# Antibody mutations against a molybdopterin synthase subunit

The target is the molybdopterin synthase sulfur carrier subunit from Acidobacteriota.

Target sequence: MTAKILTFSCQGDTTILEYDPATADMDEVNRVVAEYEAKTGAQPFDVATGERIEKITREQNEVLMVHPIAGG

Starting antibody Fv, with heavy (HC) and light (LC) chains each numbered sequentially: VH: QVQLVQSGAEVKKPGSSVKVSCKASGYRFTFYLINWVRQAPGQGLEYLGIIDLLQDEINYNEKFKGRVTITADKSTSTAYMELSSLRSEDTAVYYCARINEPYPPRSEYESVWGQGTMVTVSS VL: DVVMTQSPLSLPVTLGQPASISCRSSQSLVDEIHGTLLYWFQQRPGQSPRRLIYQVSNRDSGVPDRFSGSGSGTDFTLKISRVEAEDVGVYYCMQGSDLPITFGQGTKLEIK

Structure prediction before any mutation:
């Protein structure tokens, strides 16, 4: 099973990271996400629940990095 | 199918308020922006505001100076727009619309406008 | 606020002939994250508006290929290669790059 960290854009889906949630180093997954947040300002949301999350756990199958609304 | 269904037409007196509902179906309500736009008879389109349901953020057109309030009920997939202190110039068709999004979905996206709600403000 | 200026405001066209509508913005609509946020809408008489083109040149599903969008920065064009009777209506450009969202004045397309 593969979990994904994604972002959406006008160009379509962009996969930032794919990993096996059963075996992945979750500290590394969260480090990659934190680096993306720092670079872009995008924040992680659980796709299944639609809720903002602070930390990615093995419970997520898909995480969407959401950029600020244009002009906002 | 993706749908936005709005509440029915209203006739209002100056100084009152109107609250228009917009029920969404056929998609994940919180993943899309909802715009509110109006059109006075014979006129062009005018933006009232936008709600980002994922990030819980709202932007209002400053032209309306706080007369517009946008809310949503995620449990019923319904957005609302309330316009207070109504004037005759507020007579228009009011639309909710899913039309511009910074995050297109992974699969096919559809834009959709509600059917419109005529609000008539007269003495 | 970003001013969107359409030209012409009235566009009589003979059936089967091409039509072209210009839209100019008062500032660039390019957003490095979200793309170039220029949209085209059609409103047939008595109907809600309908999106035709998103982000300059992408046709929505179900929009005939006789409609095309182009442009960059501040200057944009909607073209209809061969006008049909069902194309009668008002066409609006819209920018989504800076809040508040703003529309052009509209271009009324008529069959002459």
């Amino acid at each position: 099973m593969t979990a994904k960290i994604l972002t959406f854009s006008c160009q379509g889906d962009t996969t930032i990271l794919e990993y096996d949630p059963a075996t992945a180093d979750m500290d590394e997954v969260n480090r990659v996400v934190a680096e993306y947040e720092a670079k872009t300002g995008a924040q992680p949301f659980d796709v299944a629940t639609g809720e903002r999350i602070e930390k990615i756990t093995r419970e997520q199958n898909e995480v969407l990095m959401v950029h600020p609304i244009a002009g906002g | 199918q993706v749908q936005l269904v709005q509440s029915g037409a209203e006739v209002k007196k100056p100084g009152s308020s109107v609250k228009v509902s917009c029920k969404a179906s056929g998609y994940r309500f919180t993943f899309y922006l909802i715009n509110w736009v109006r059109q006075a008879p014979g006129q062009g389109l005018e933006y009232l505001g936008i709600i980002d349901l994922l990030q819980d953020e709202i932007n209002y057109n400053e032209k309306f100076k706080g007369r517009v309030t946008i809310t949503a009920d995620k449990s019923t997939s319904t957005a609302y727009m309330e316009l207070s202190s109504l004037r005759s110039e507020d007579t228009a068709v009011y639309y909710c619309a899913r039309i511009n999004e910074p995050y297109p979905p992974r699969s096919e996206y559809e834009s959709v406008w509600g059917q419109g709600t005529m609000v008539t403000v007269s003495s | 606020d970003v001013v969107m200026t359409q030209s012409p405001l009235s566009l009589p066209v003979t059936l089967g002939q091409p039509a072209s509508i210009s839209c100019r913005s008062s500032q660039s609509l390019v957003d490095e994250i979200h793309g170039t946020l220029l949209y085209w809408f059609q409103q047939r008489p008595g109907q809600s508006p309908r999106r035709l083109i998103y982000q300059v040149s992408n046709r929505d599903s179900g929009v005939p290929d006789r409609f095309s969008g182009s442009g960059s920065g501040t200057d944009f064009t909607l073209k209809i290669s061969r006008v049909e009777a069902e194309d009668v209506g008002v066409y609006y450009c819209m920018q989504g790059s800076d809040l508040p969202i703003t529309f052009g004045q509209g271009t009324k397309l008529e069959i002459k």

All structures and binding changes here come from computational prediction, not laboratory measurement.

## The hydrophobic patch and its borders

Trial 1. HC Y103 rests against target F8 and V66, and LC I33 against target H67. What do HC Y103W and LC I33L do?

Result: Predicted affinity falls, so the starting design remains the current lead. The variant has no reliable pose, leaving the cause unclear.

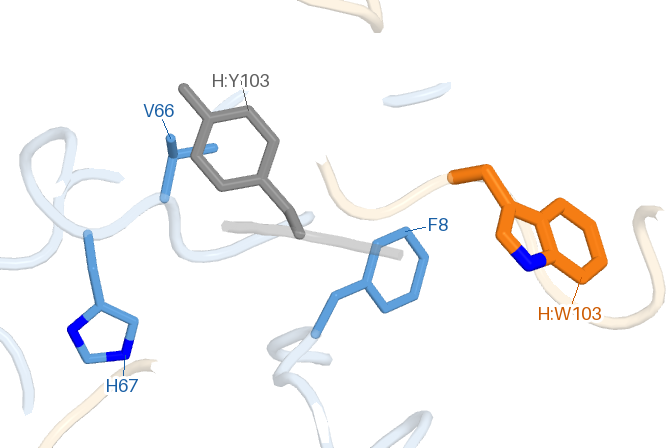
HC Y103W is overlaid on the earlier pose near target F8, V66 and H67, with the old side chain gray, the new orange and target residues blue. Each close-up shows one of several predicted models, with close polar atoms joined by dashes; the text goes by what most predictions agree on, which may be fewer bonds.

Trial 2. HC L54 contacts target F45, G50 and V66, LC L37 grazes target A70, and LC S97 shares a backbone hydrogen bond with target G71. How do HC L54V, LC L37Y and LC S97Q fare?

Result: The modelled interaction gets weaker, and placement is uncertain. Valine may be too short for the hydrophobic patch, though either LC mutation could be responsible.

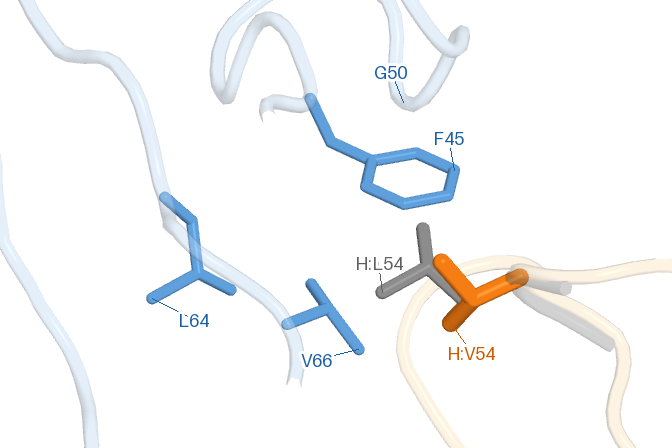
HC L54V is overlaid on the earlier pose beside target F45, G50, L64 and V66.

Trial 3. Like HC L54, HC Q55 touches target F45 and V66, and it hydrogen-bonds to the target H67 backbone. LC H34 bonds to the target P68 backbone and contacts target A70. What follows from HC L54Y, HC Q55M and LC H34Y?

Result: Predicted affinity falls, with no dependable pose. Methionine lacks glutamine's hydrogen-bonding amide, one possible cost among several.

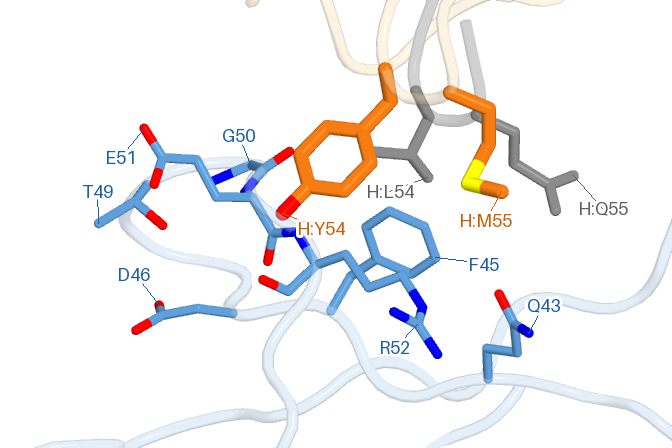
HC L54Y and Q55M are superimposed on the earlier pose near target Q43, F45 and G50.

Trial 4. HC Y103 meets target F8 and V66, while LC D31 and G35 skim target A70 and C10, respectively. What about HC Y103N with LC D31G and G35R?

Result: The modelled interaction weakens, and the variant cannot be placed reliably. Losing an aromatic ring beside hydrophobic residues may contribute.

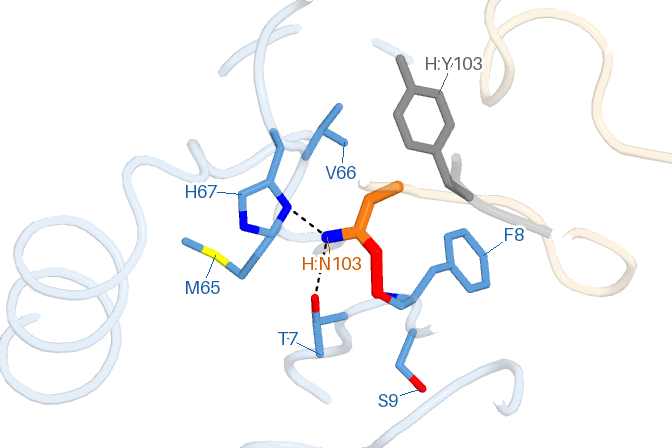
HC Y103N appears with target F8, V66 and H67.

Trial 5. HC F31 lies against target V47. What does HC F31H do alone?

Result: Predicted affinity falls, and the start is still the current lead. No trustworthy pose emerges, but the more polar histidine probably suits valine's hydrocarbon surface less well.

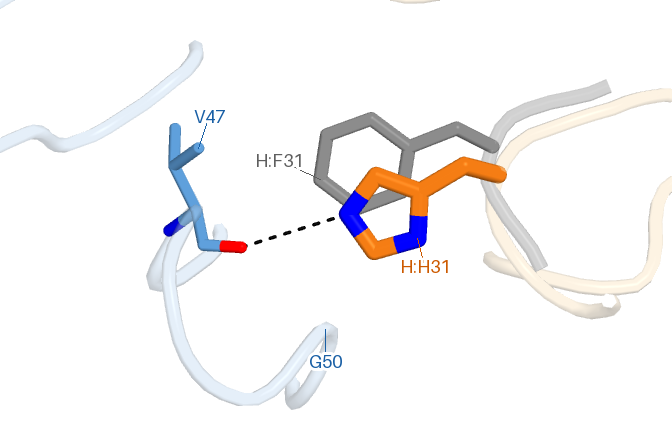
HC F31H is shown beside target V47 and G50.

## CDR-H3 and the light-chain loops

Trial 6. HC T30 has no consistent target contact, while HC R106 forms a salt bridge with target D13. How do HC T30V and R106H compare?

Result: The modelled interaction gets stronger, and both mutations enter the current lead. HC V30 brushes target G50, and HC H106 has no stable partner. HC P104 gains contact with target D13 and L64, and HC P105 with target V47. Repacking of the loop may outweigh the lost salt bridge.

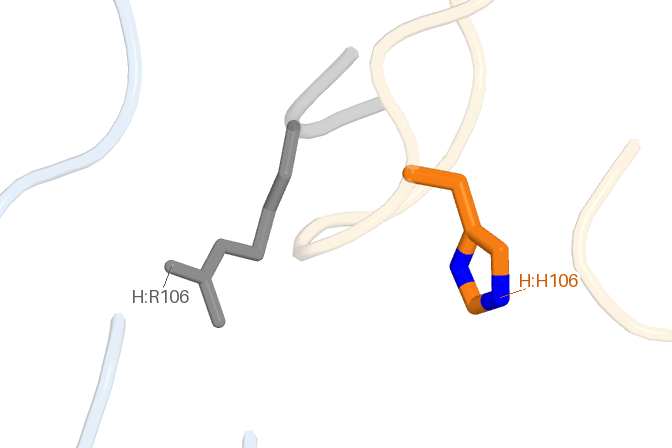
HC R106H is shown with the old binder overlaid on the new pose.

Trial 7. HC P104 now sits against target F8, D13 and L64. What is the effect of HC P104M?

Result: Predicted affinity rises, and the mutation is kept. HC M104 only grazes target V47, but HC P105 gains target L6 and L64, and HC I50 reaches target I69. Removing proline's backbone constraint may let neighbouring residues settle better.

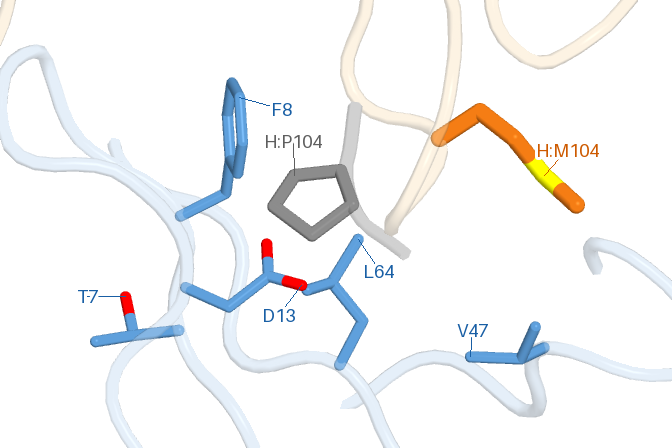
HC P104M appears among target F8, D13, V47 and L64.

Trial 8. HC Y103 touches target V66, and LC I33 touches target H67. What happens with HC Y103M and LC I33Y?

Result: The pair weakens the modelled interaction. LC Y33 contacts target T40 and H67 and forms a backbone hydrogen bond with target C10. However, HC M103 only skims target F8, L64 and V66, and LC H34 loses its bond to target P68. The losses may outweigh the additions.

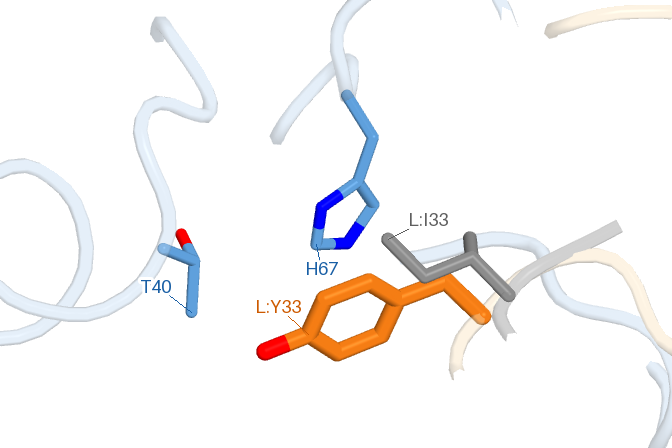
LC I33Y is drawn with target T40 and H67.

Trial 9. LC D31 has no lasting contact, while LC S97 bonds backbone to backbone with target G71. How do LC D31Q and S97E fare?

Result: Predicted affinity falls. LC Q31 and E97 merely brush target G72 and G71, respectively. HC E57 replaces HC I50 against target I69, and LC H34 loses its hold on target P68 and A70. The longer side chains may disturb how the target's tail sits.

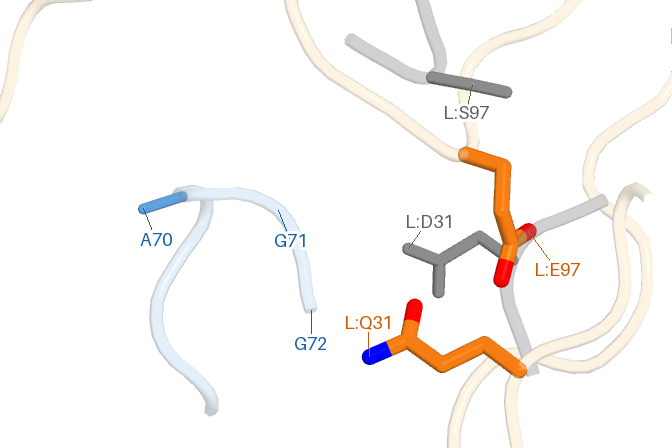
LC S97E and D31Q are shown near target A70, G71 and G72.

## CDR-H2 and the target's tail

Trial 10. HC Q55 and LC H34 bond to the backbones of target H67 and P68, respectively, and HC Y109 leans on target F8. What do HC Q55D, HC Y109I and LC H34Y do?

Result: The modelled interaction gets much weaker, with no credible pose. Changing both hydrogen-bonding residues may release the tail, but the mutations' effects cannot be separated.

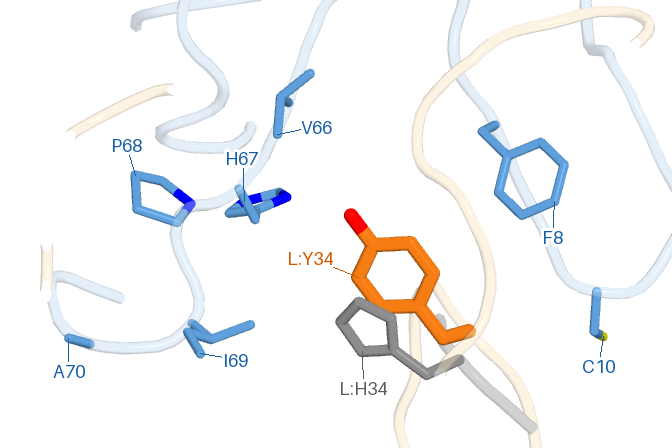
LC H34Y appears near target H67, P68, I69 and A70.

Trial 11. HC L54 nestles against target F45, G50 and V66, and HC P105 against target L6, V47 and L64. What comes of HC L54W and P105Y?

Result: Predicted affinity falls steeply. The pose is uncertain, so crowding by the large rings is only a plausible explanation.

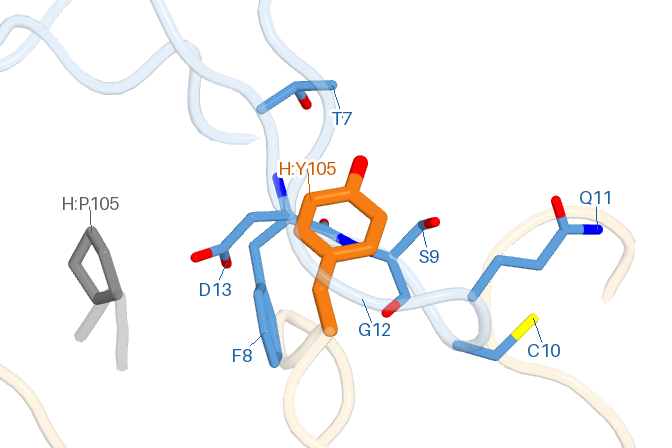
HC P105Y is overlaid on the earlier pose beside target T7 through D13.

Trial 12. HC V30 grazes target G50, HC E57 grazes target I69, and LC L99 rests on target G71. What happens with HC V30N, HC E57W and LC L99N?

Result: Predicted affinity rises, and all three join the current lead. HC W57 lies against target I69, HC N30 has no regular partner, and LC N99 skims target A70 and G71. Target I69 also gains HC Q55 while losing HC L33 and I50. HC P105 trades target L6 for F8, and HC H106 bonds to the target S9 backbone. Tryptophan plausibly covers isoleucine better than charged glutamate does, though its effect is not isolated.

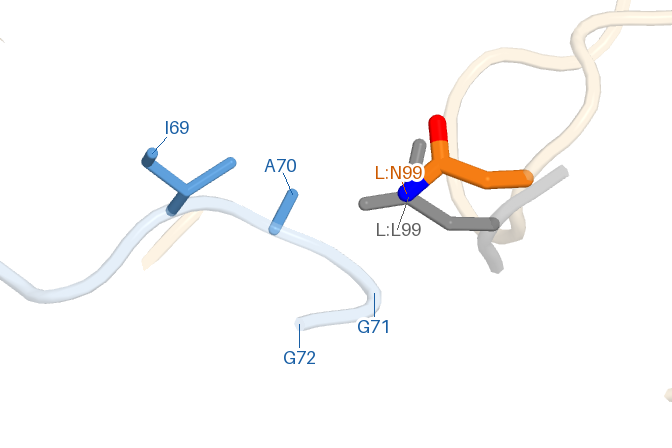
LC L99N is shown along target I69 through G72.

## Contacts around target V47, H67 and D13

Trial 13. HC M104 lightly touches target F8, as LC S97 does target A70 and G71. How do HC M104F and LC S97F compare?

Result: The modelled interaction becomes far weaker. HC F104 contacts target V47 and L64, while LC F97 stays peripheral. Despite added tail contacts, HC R28 loses its bonds to the target V47 and A48 backbone, and HC F31 loses target V47. HC F104 may be displacing CDR-H1.

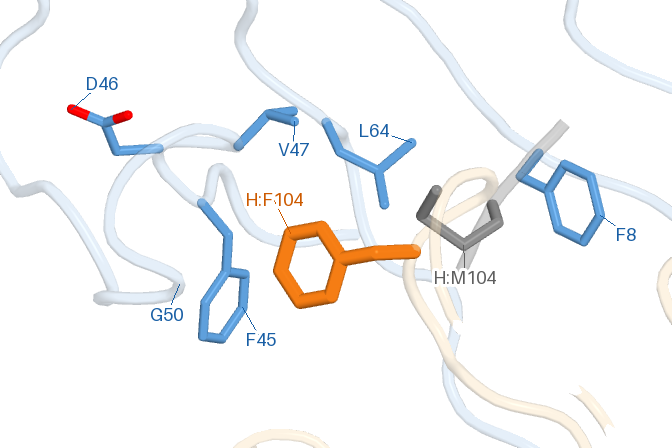
HC M104F appears among target F8, F45, V47 and L64.

Trial 14. HC R28 bonds to the target V47 and A48 backbone, while HC Q55 bonds to target H67 and touches target V66 and I69. What do HC R28M and Q55Y do?

Result: Predicted affinity falls sharply. HC Y55 spreads over target Q43, F45, V66, H67 and P68, bonding to the target V66 backbone. HC M28 only brushes the arginine's former partners, HC W57 shifts from target I69 to G72, and HC H106 loses target S9 and G12. Broader local contact apparently cannot offset these losses.

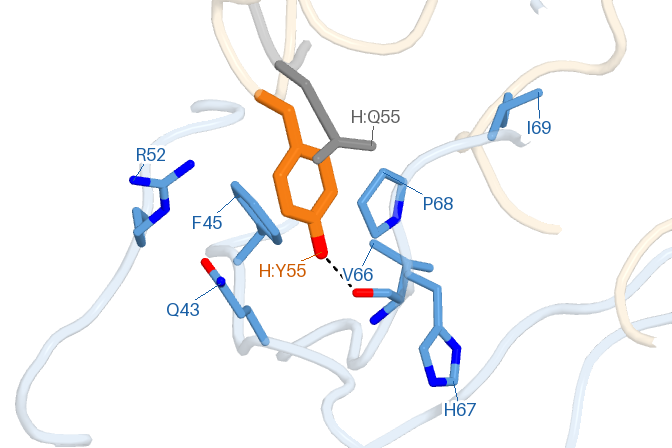
HC Q55Y is drawn with target Q43, F45, V66, H67 and P68.

Trial 15. HC Q55 bonds to target H67, while HC H106 bonds to target S9 and D13 and touches target G12. What about HC Q55R and H106K?

Result: A much weaker modelled interaction follows. HC R55 contacts target P68, HC K106 only grazes target D13, and HC W57 moves from target I69 to G71 and G72. Positive charge seems a poor substitute for well-placed hydrogen bonds.

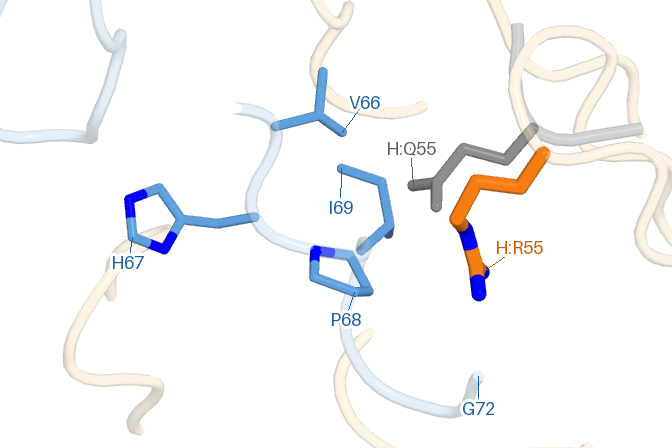
HC Q55R is shown near target V66, H67, P68 and I69.

Trial 16. HC F31 covers target V47 and G50, and HC W57 covers target I69. How do HC F31Y and W57Y fare?

Result: Predicted affinity falls greatly. HC Y31 hydrogen-bonds to the target V47 and G50 backbone, and HC Y57 retains target I69. HC R28 loses its bond to target A48, and HC Q55 loses target I69. Added polarity at HC 31 or a smaller ring at HC 57 may matter, but the contacts hardly explain so large a drop.

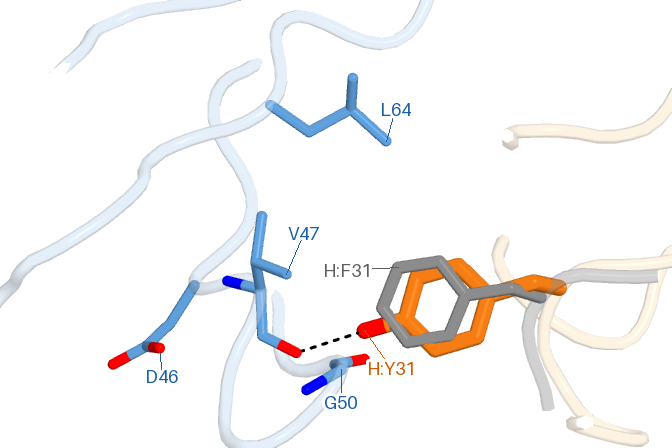
HC F31Y appears beside target D46, V47 and G50.

Trial 17. HC H106 engages target S9, G12 and D13, while LC S97 skims target A70 and G71. What follows from HC H106E and LC S97T?

Result: The modelled interaction gets far weaker. LC T97 makes a backbone hydrogen bond with target G71, but HC E106 finds no lasting partner, and HC Q55 loses target I69. Repulsion between the glutamate and target D13 is a likely contributor.

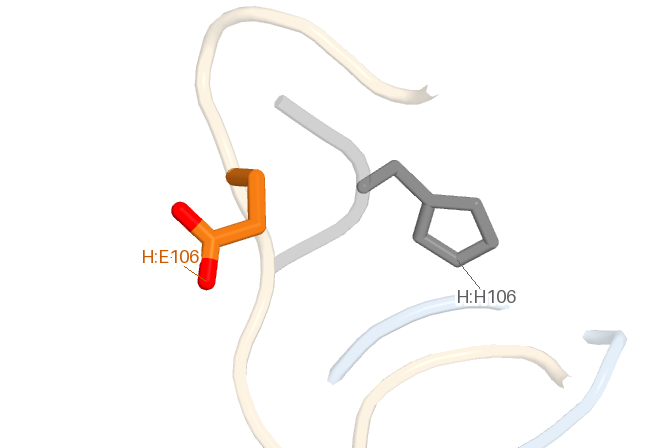
HC H106E is shown with the old binder superimposed on the new pose.

## The whole interface

The best design is the lead from trial 12, with predicted affinity far above the start. It carries HC T30N, E57W, P104M and R106H, plus LC L99N.

Final sequence: VH: QVQLVQSGAEVKKPGSSVKVSCKASGYRFNFYLINWVRQAPGQGLEYLGIIDLLQDWINYNEKFKGRVTITADKSTSTAYMELSSLRSEDTAVYYCARINEPYMPHSEYESVWGQGTMVTVSS VL: DVVMTQSPLSLPVTLGQPASISCRSSQSLVDEIHGTLLYWFQQRPGQSPRRLIYQVSNRDSGVPDRFSGSGSGTDFTLKISRVEAEDVGVYYCMQGSDNPITFGQGTKLEIK

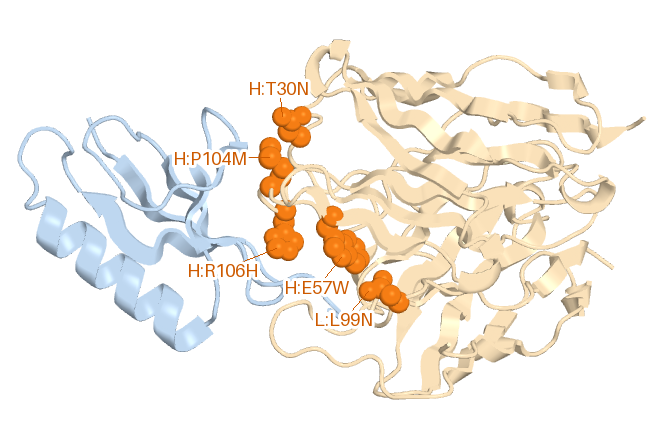
The final complex shows the target in pale blue and the binder in pale orange, with side chains that differ from the start as orange spheres.

The predictions favor fitted hydrophobic contacts: HC F31 on target V47 and G50, a medium-sized HC L54 on target F45 and V66, aromatic HC Y103 on target V66, and a broad HC W57 ring on target I69. HC P105 meets target F8, and LC I33 meets target H67. At HC 104, flexible methionine is preferred to proline.

They also favor hydrogen bonds to the target's backbone, from HC R28 to target V47 and A48, HC Q55 to target H67, LC H34 to target P68, and HC H106 to target S9, with that histidine also engaging target D13.

The predictions argue against polar rings at HC 31, resizing HC L54, replacing HC Q55, a bulky ring at HC 104 and negative charge near target D13. Most of these mutations come in combinations, so individual blame is tentative. Across the series, new contacts that come with the loss of these backbone bonds go with lower predicted affinity.